# Mutating a minibinder against an Enterococcus DUF4065 protein

The target is a DUF4065 domain-containing protein from Enterococcus.

Target sequence: MSKVMDVASFLLLSYKQIYGHDFGDSELKLQKLMYLVQRQHLALQNEPLFEESFKGWILGPVLPELRKCFQHNTIPNEIQGELTVEEKFIIESVIYEFGNMTARSLVDLTHEETSWKNSRQGLDENENGNVDISIDDIKFDAANIRVYDYNYDMYLDEFDEIPHERILT

Starting binder: MSFMARLLKRLFAQFLEQMGDDEELVAIISGLVAEAKTDREAQEVGYLILEALKNPDEFKEKFERRRRRRRRRR

Computed backbone of the complex, before any changes:
Amino acid sequence: MSKVMDVASFLLLSYKQIYGHDFGDSELKLQKLMYLVQRQHLALQNEPLFEESFKGWILGPVLPELRKCFQHNTIPNEIQGELTVEEKFIIESVIYEFGNMTARSLVDLTHEETSWKNSRQGLDENENGNVDISIDDIKFDAANIRVYDYNYDMYLDEFDEIPHERILT
Amino acid sequence: MSFMARLLKRLFAQFLEQMGDDEELVAIISGLVAEAKTDREAQEVGYLILEALKNPDEFKEKFERRRRRRRRRR
């Protein structure tokens, strides 16, 4: 089983454990949460969690292989491969942060992403497209994610922006 | 135990298994875990653990700079 299927399986199982219900027939929500998982993994680990490319479809990023599996009901009901504790933490954190959003709200969120917009260049809003969303563009969007340091009442990126000539200790 | 607290506990256990011999890093991370009271705080400490696992020496340097700035503001 591919890494992307392991991630999808874990996401579906964890979502049900966390919220007490599943997605029902909402492929759209699954696809958007999978995009956000990849984005978060790029933000925190600086490498993709899975190698498959999202396509820039009208309703946001979509993995066509995952669409086929969802439509044919072939996403495994149990985790078949191994995910690290780090990978699981990232997937579950995305579910915690975004899992209670509607599919429509998640679509709206991904429509603001530079990665999706770039894959739509030259297309009207309702025009079909199938261009790959670049990992580099997802990394760019991921770099704008701010992590709050509750001990210092600051975002972590604020620590890295001080010029060296201003650090006198 | 809240949802994020359970996740943080699991991640912290993995951290101790991998980095337990780095006493300075363990002291820093243990303190952060102990201070996390809300799900948001637990999530954020979890992200710090991920950073520490990836780049432990860089993490210690960044943390020391953050501590110096906090003391100077006091």

Every structure and outcome here comes from prediction, with nothing measured at the bench.

## Round 1: E61R

Assuming the binder acquires E61R, we predict a more stable complex. Neither side chain at this helix 4 position holds a contact with the target, so the benefit looks indirect, perhaps a better charge match to an acidic surface. Elsewhere, binder E35 and D39 gain hydrogen bonds to target N151 and Y96, respectively, and binder L48 meets target V147. This variant becomes the parent sequence.

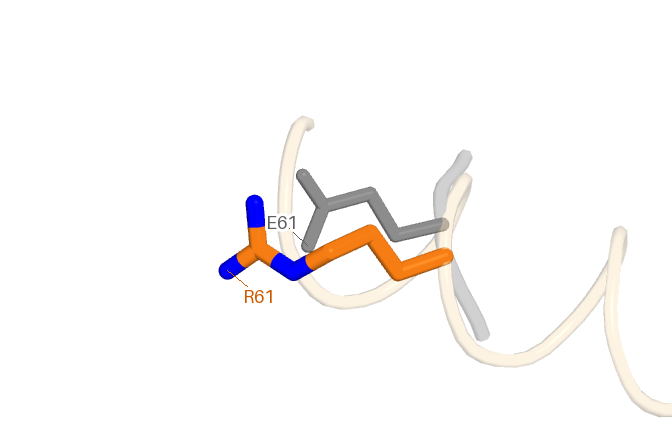
E61R, with the old side chain gray and the new one orange; target residues, otherwise blue, are too distant to appear. The close-ups each come from a single predicted structure, whose polar contacts are dashed; the text follows the consensus of the predictions, so the two can differ.

## Round 2: K54E

For the K54E variant, predicted affinity declines sharply. The helix 3 lysine rests against target Q45, whereas the glutamate finds no lasting partner and the binder docks differently. Reversing a positive charge against such an acidic target is a plausible cause. K54 stays.

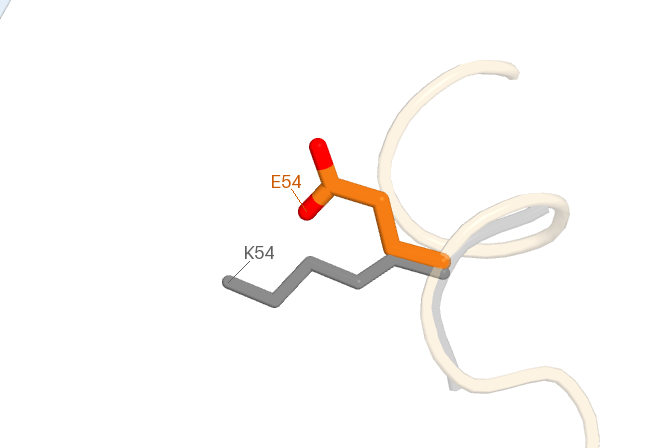
K54E, with the old binder superimposed on the new pose and no target residue near enough to draw.

## Round 3: Q43E and K62D

Q43E and K62D on the binder send predicted binding far below the parent's. On helix 4, K62 lies against target L156 and F159 and forms a salt bridge with D160; aspartate keeps none of this. On helix 3, Q43 grazes target F89, S93 and E97, while E43 ends up beside the like-charged target E86 in a different pose. Either new carboxylate could be repelled from its original site, and neither is kept.

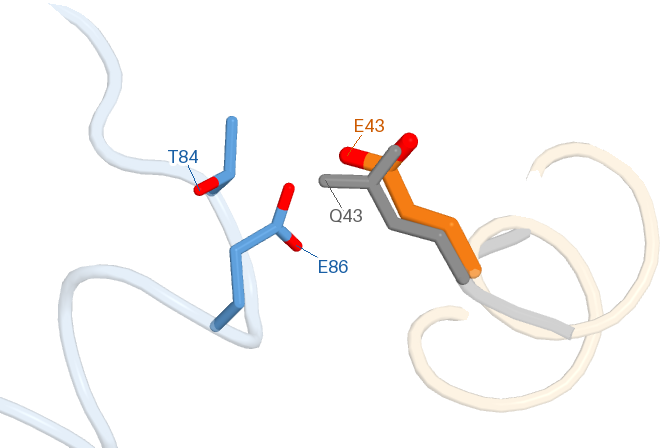
Q43E near target T84 and E86, with the old binder overlaid on the new pose.

## Round 4: F3Y

The modelled complex with the binder bearing F3Y is about as tight as the parent's. In helix 1, F3 contacts target I18, E92 and Y96. Tyrosine retains the first two and adds a hydrogen bond to E92, which may offset losing Y96. Binder R73 also picks up target M154, but the parent sequence is unchanged.

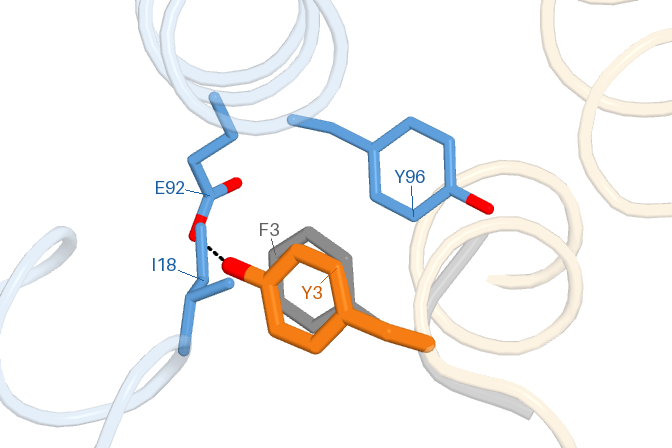
F3Y among target I18, E92 and Y96.

## Round 5: A36M

If the binder takes on A36M, the complex is expected to be less stable. This loop position has no persistent target contact as either residue, so local contacts don't explain the loss. The binder does shift: its R66 gains target L156, but its E35, E41 and E44 let go of target N151, Y150 and the Y148 backbone, respectively. Alanine stays.

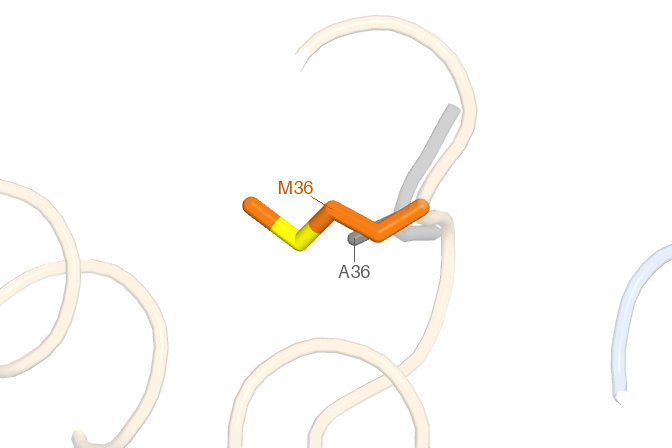
A36M, with the old binder aligned to the new pose and no target residue within drawing range.

## Round 6: M4W

For M4W, computed affinity falls steeply. The helix 1 methionine nestles against target F89 and Y96, but the tryptophan variant cannot be placed reliably, so its contacts are unknown. My guess is that a flexible chain fits against those rings where a rigid indole is too bulky. M4 is retained.

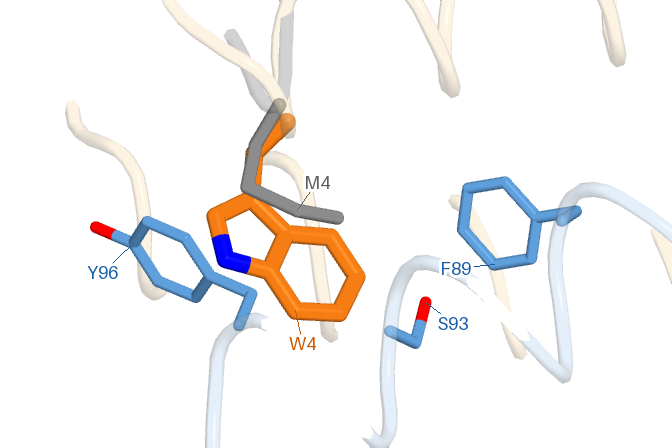
M4W beside target F89, S93 and Y96, with the variant superimposed on the earlier pose.

## Round 7: Q14E

Putting Q14E on the binder raises predicted binding above the parent's. Both side chains lean on target V85 from helix 1. The glutamate also sits near the like charge of target E86, and binder E35 loses its hydrogen bond to target N151, so the contacts don't account for the gain. Q14E joins E61R in the parent sequence.

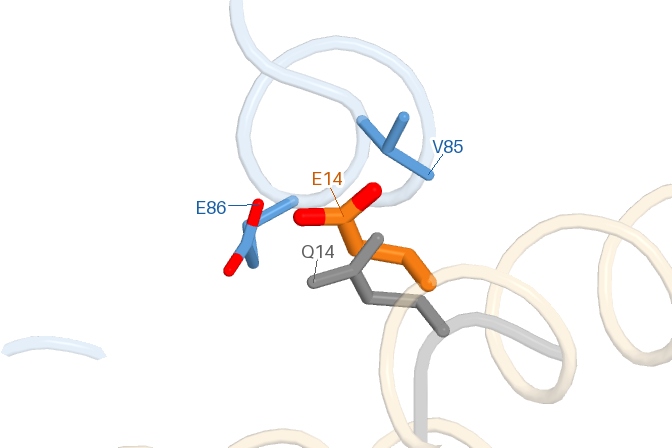
Q14E next to target V85 and E86.

## Round 8: F3H and R10P

The complex bearing F3H and R10P is predicted to be looser than the parent's. Histidine keeps target I18 but loses E92 and Y96. Proline gives up the arginine's salt bridge to target E92, only brushes V85, and may distort helix 1. Binder L11 and Q43 gain target V85 and Y96, respectively, while binder D39 loses its hydrogen bond to that tyrosine. Either mutation could be responsible, and both are dropped.

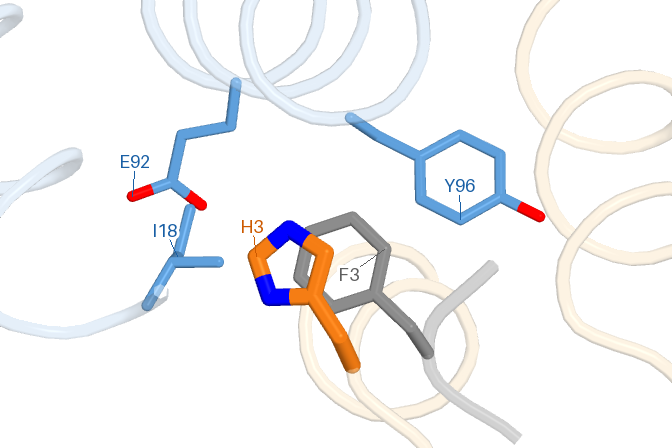
F3H with target I18, E92 and Y96.

## Round 9: Q18H and E44N

Should the binder acquire Q18H and E44N, we expect a less stable complex. Q18, on helix 1, hydrogen-bonds to target E86, and histidine offers no steady replacement. Position 44, on helix 3, is unengaged before and after. Binder L11 gains target V85 as binder K54 leaves target Q45. I suspect the lost hydrogen bond, though the pair doesn't isolate it. The parent stands.

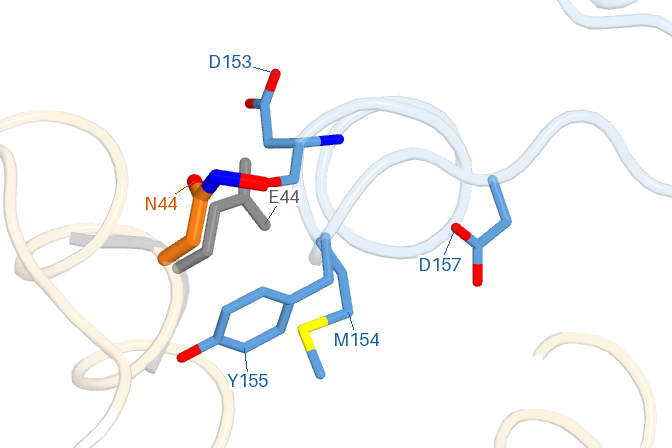
E44N with target D153, M154, Y155 and D157.

## Round 10: L50Y and R66W

For the variant with L50Y and R66W, modelled affinity drops a long way. L50, on helix 3, sits in a largely hydrophobic patch formed by target L44, E86, F89 and I90. Tyrosine trades F89 for Q45 as the pose shifts, suggesting it is too large to sit the same way. On helix 4, W66 reaches target D153 where arginine had no stable partner, and binder L11 gains target V85. The pair is discarded.

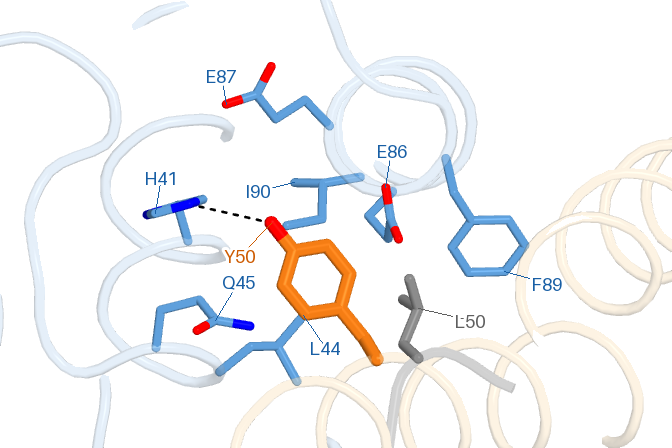
L50Y amid target H41, L44, Q45, E86, E87, F89 and I90.

## Round 11: F3Q

F3Q on the binder takes predicted binding far below the parent's. Glutamine holds target I18 but loses E92 and Y96, as histidine did. The pose shifts, bringing binder R10 near the like-charged target K88 and separating binder K54 from target Q45. Since tyrosine is tolerated, I infer that this position prefers a six-membered aromatic ring. F3 stays.

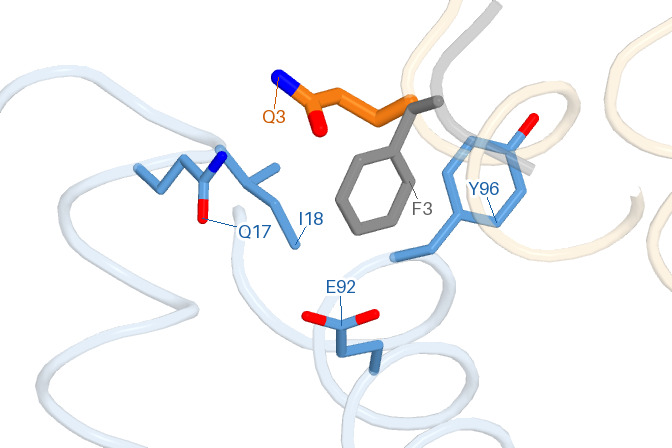
F3Q with target Q17, I18, E92 and Y96.

## Round 12: Y47F

The computed complex with Y47F is likely no tighter or looser than the parent's. Removing the hydroxyl from this helix 3 residue costs the hydrogen bond to target Q40, but the ring keeps L44 and F89 and adds S93 and V147. Binder Q43 also gains a hydrogen bond to target S93. The hydroxyl therefore seems dispensable, although the parent keeps tyrosine.

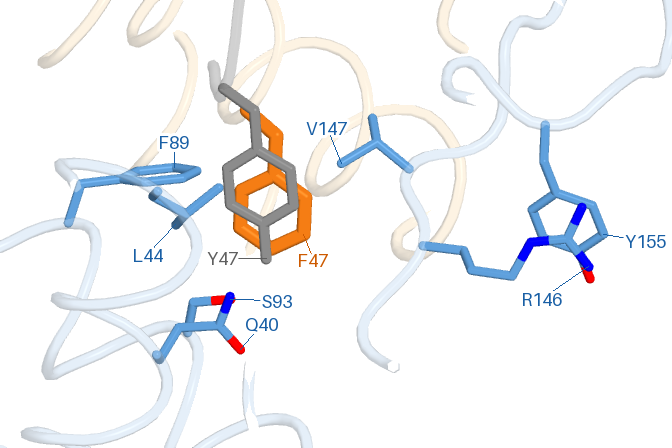
Y47F surrounded by target Q40, L44, F89, S93, R146, V147 and Y155.

## Round 13: L50S and R69M

Assuming the binder acquires L50S and R69M, the predicted complex is much less stable. Serine abandons the leucine's packing against target L44, E86, F89 and I90, leaving a hydrogen bond from its backbone to target Q45. On helix 4, position 69 moves from target M154 to E158 and F159.

Elsewhere, binder K54 gains a salt bridge to target E47, binder L11 meets target V85, and binder Y47 touches target Q40 without its hydrogen bond. The emptied hydrophobic patch is the likeliest cause, though R69M may contribute. Neither mutation is kept.

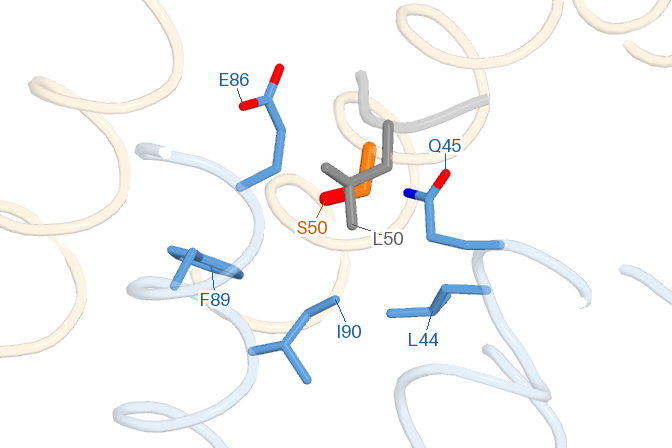
L50S with target L44, Q45, E86, F89 and I90.

## Round 14: Q43E and G46A

For Q43E with G46A, both in helix 3, predicted affinity declines severely. The binder docks differently, and position 46 exchanges a glancing contact with target F89 for one with V85. Position 43 again leaves target F89, S93 and E97 to land against E86. The resemblance to round 3 implicates the shared glutamate, perhaps repelled by target E97, although it has not been tested alone. The parent is unchanged.

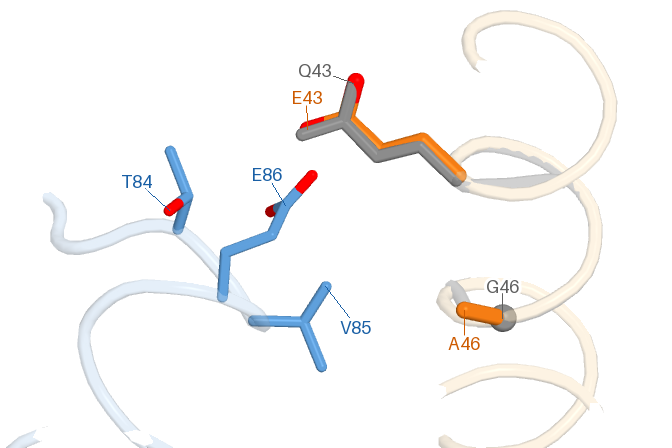
Q43E and G46A near target T84, V85 and E86, with the old binder overlaid on the new pose.

## Round 15: E44L

E44L on the binder leaves predicted binding level with the parent's. The glutamate has no regular partner, while leucine reaches target M154. With a shift in pose, binder R40 forms a salt bridge to target E158 and binder E41 meets target F159. These extra contacts bring no clear benefit, and E44 stays.

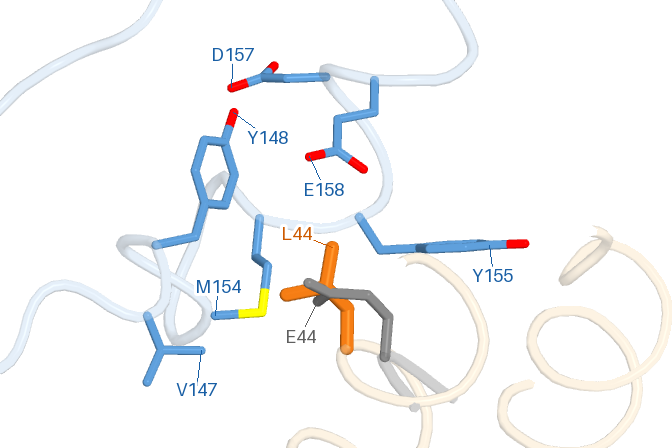
E44L with target V147, Y148, M154, Y155, D157 and E158.

## Round 16: L7A and R66W

The complex bearing L7A and R66W is predicted to be tighter than the parent's. On helix 1, alanine keeps the leucine's contacts with target F89 and E92, while W66 settles against target L156 where arginine was unengaged. The pose shifts: binder M4 gains target S93, binder L11 gains target V85, and the hydrogen bond to target Y96 passes from binder D39 to the R40 backbone.

A smaller residue may let helix 1 settle closer, or the indole may add useful packing; we cannot separate the two. Seeing R66W accommodated here does make L50Y the likelier culprit in round 10. Both L7A and R66W are carried forward.

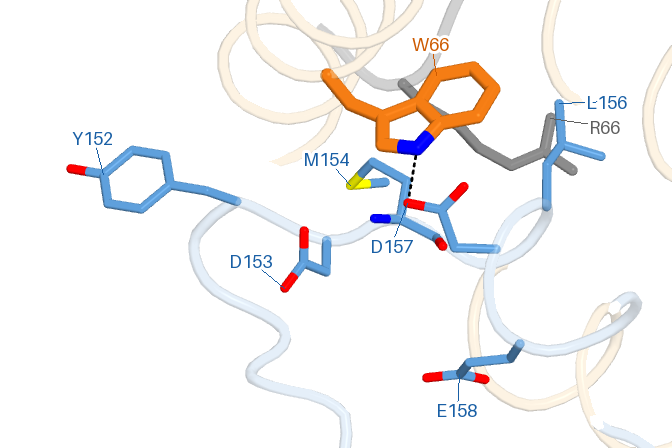
R66W with target Y152, D153, M154, L156, D157 and E158.

## The final design

The best design carries L7A, Q14E, E61R and R66W. It is predicted to bind far better than the start, with a confidently modelled interface.

Final binder: MSFMARALKRLFAEFLEQMGDDEELVAIISGLVAEAKTDREAQEVGYLILEALKNPDEFKRKFERWRRRRRRRR

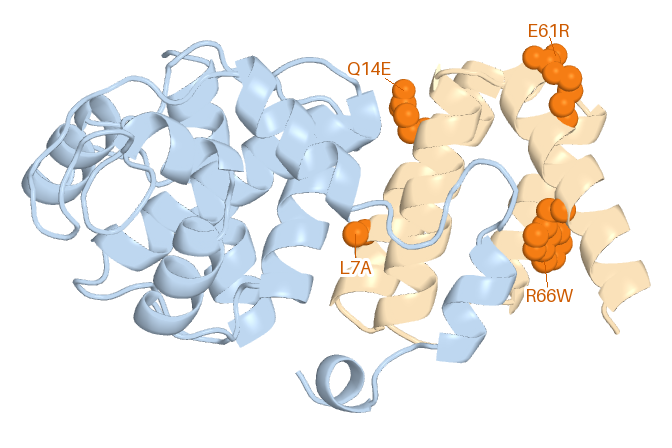
The final complex, with the target pale blue, the binder pale orange and side chains that differ from the start as orange spheres.

## What this target wants

The predictions favor hydrophobic packing around target F89 and Y96, edged by polar partners for the nearby glutamates. On binder helix 1, that means phenylalanine or tyrosine at 3, methionine at 4 and leucine at 11, with alanine sufficient at 7 alongside W66. Binder R10 and Q18 pair with target E92 and E86, respectively.

On helix 3, the models favor an aromatic ring at 47, leucine at 50, neutral glutamine at 43 and lysine at 54, while position 44 accepts glutamate or leucine. In the final helix 4, W66 covers target L156, and binder R70 and R73 form salt bridges to the acidic residues just beyond it. Binder R61 and E14 help for reasons their own contacts leave unexplained.

The predictions argue against tryptophan at binder position 4, glutamine at 3, methionine at 36 and glutamate at 54. On the weaker evidence of paired mutations, they also discourage acidic residues at 43 or 62, histidine at 3 or 18, proline at 10, and either tyrosine or serine at 50.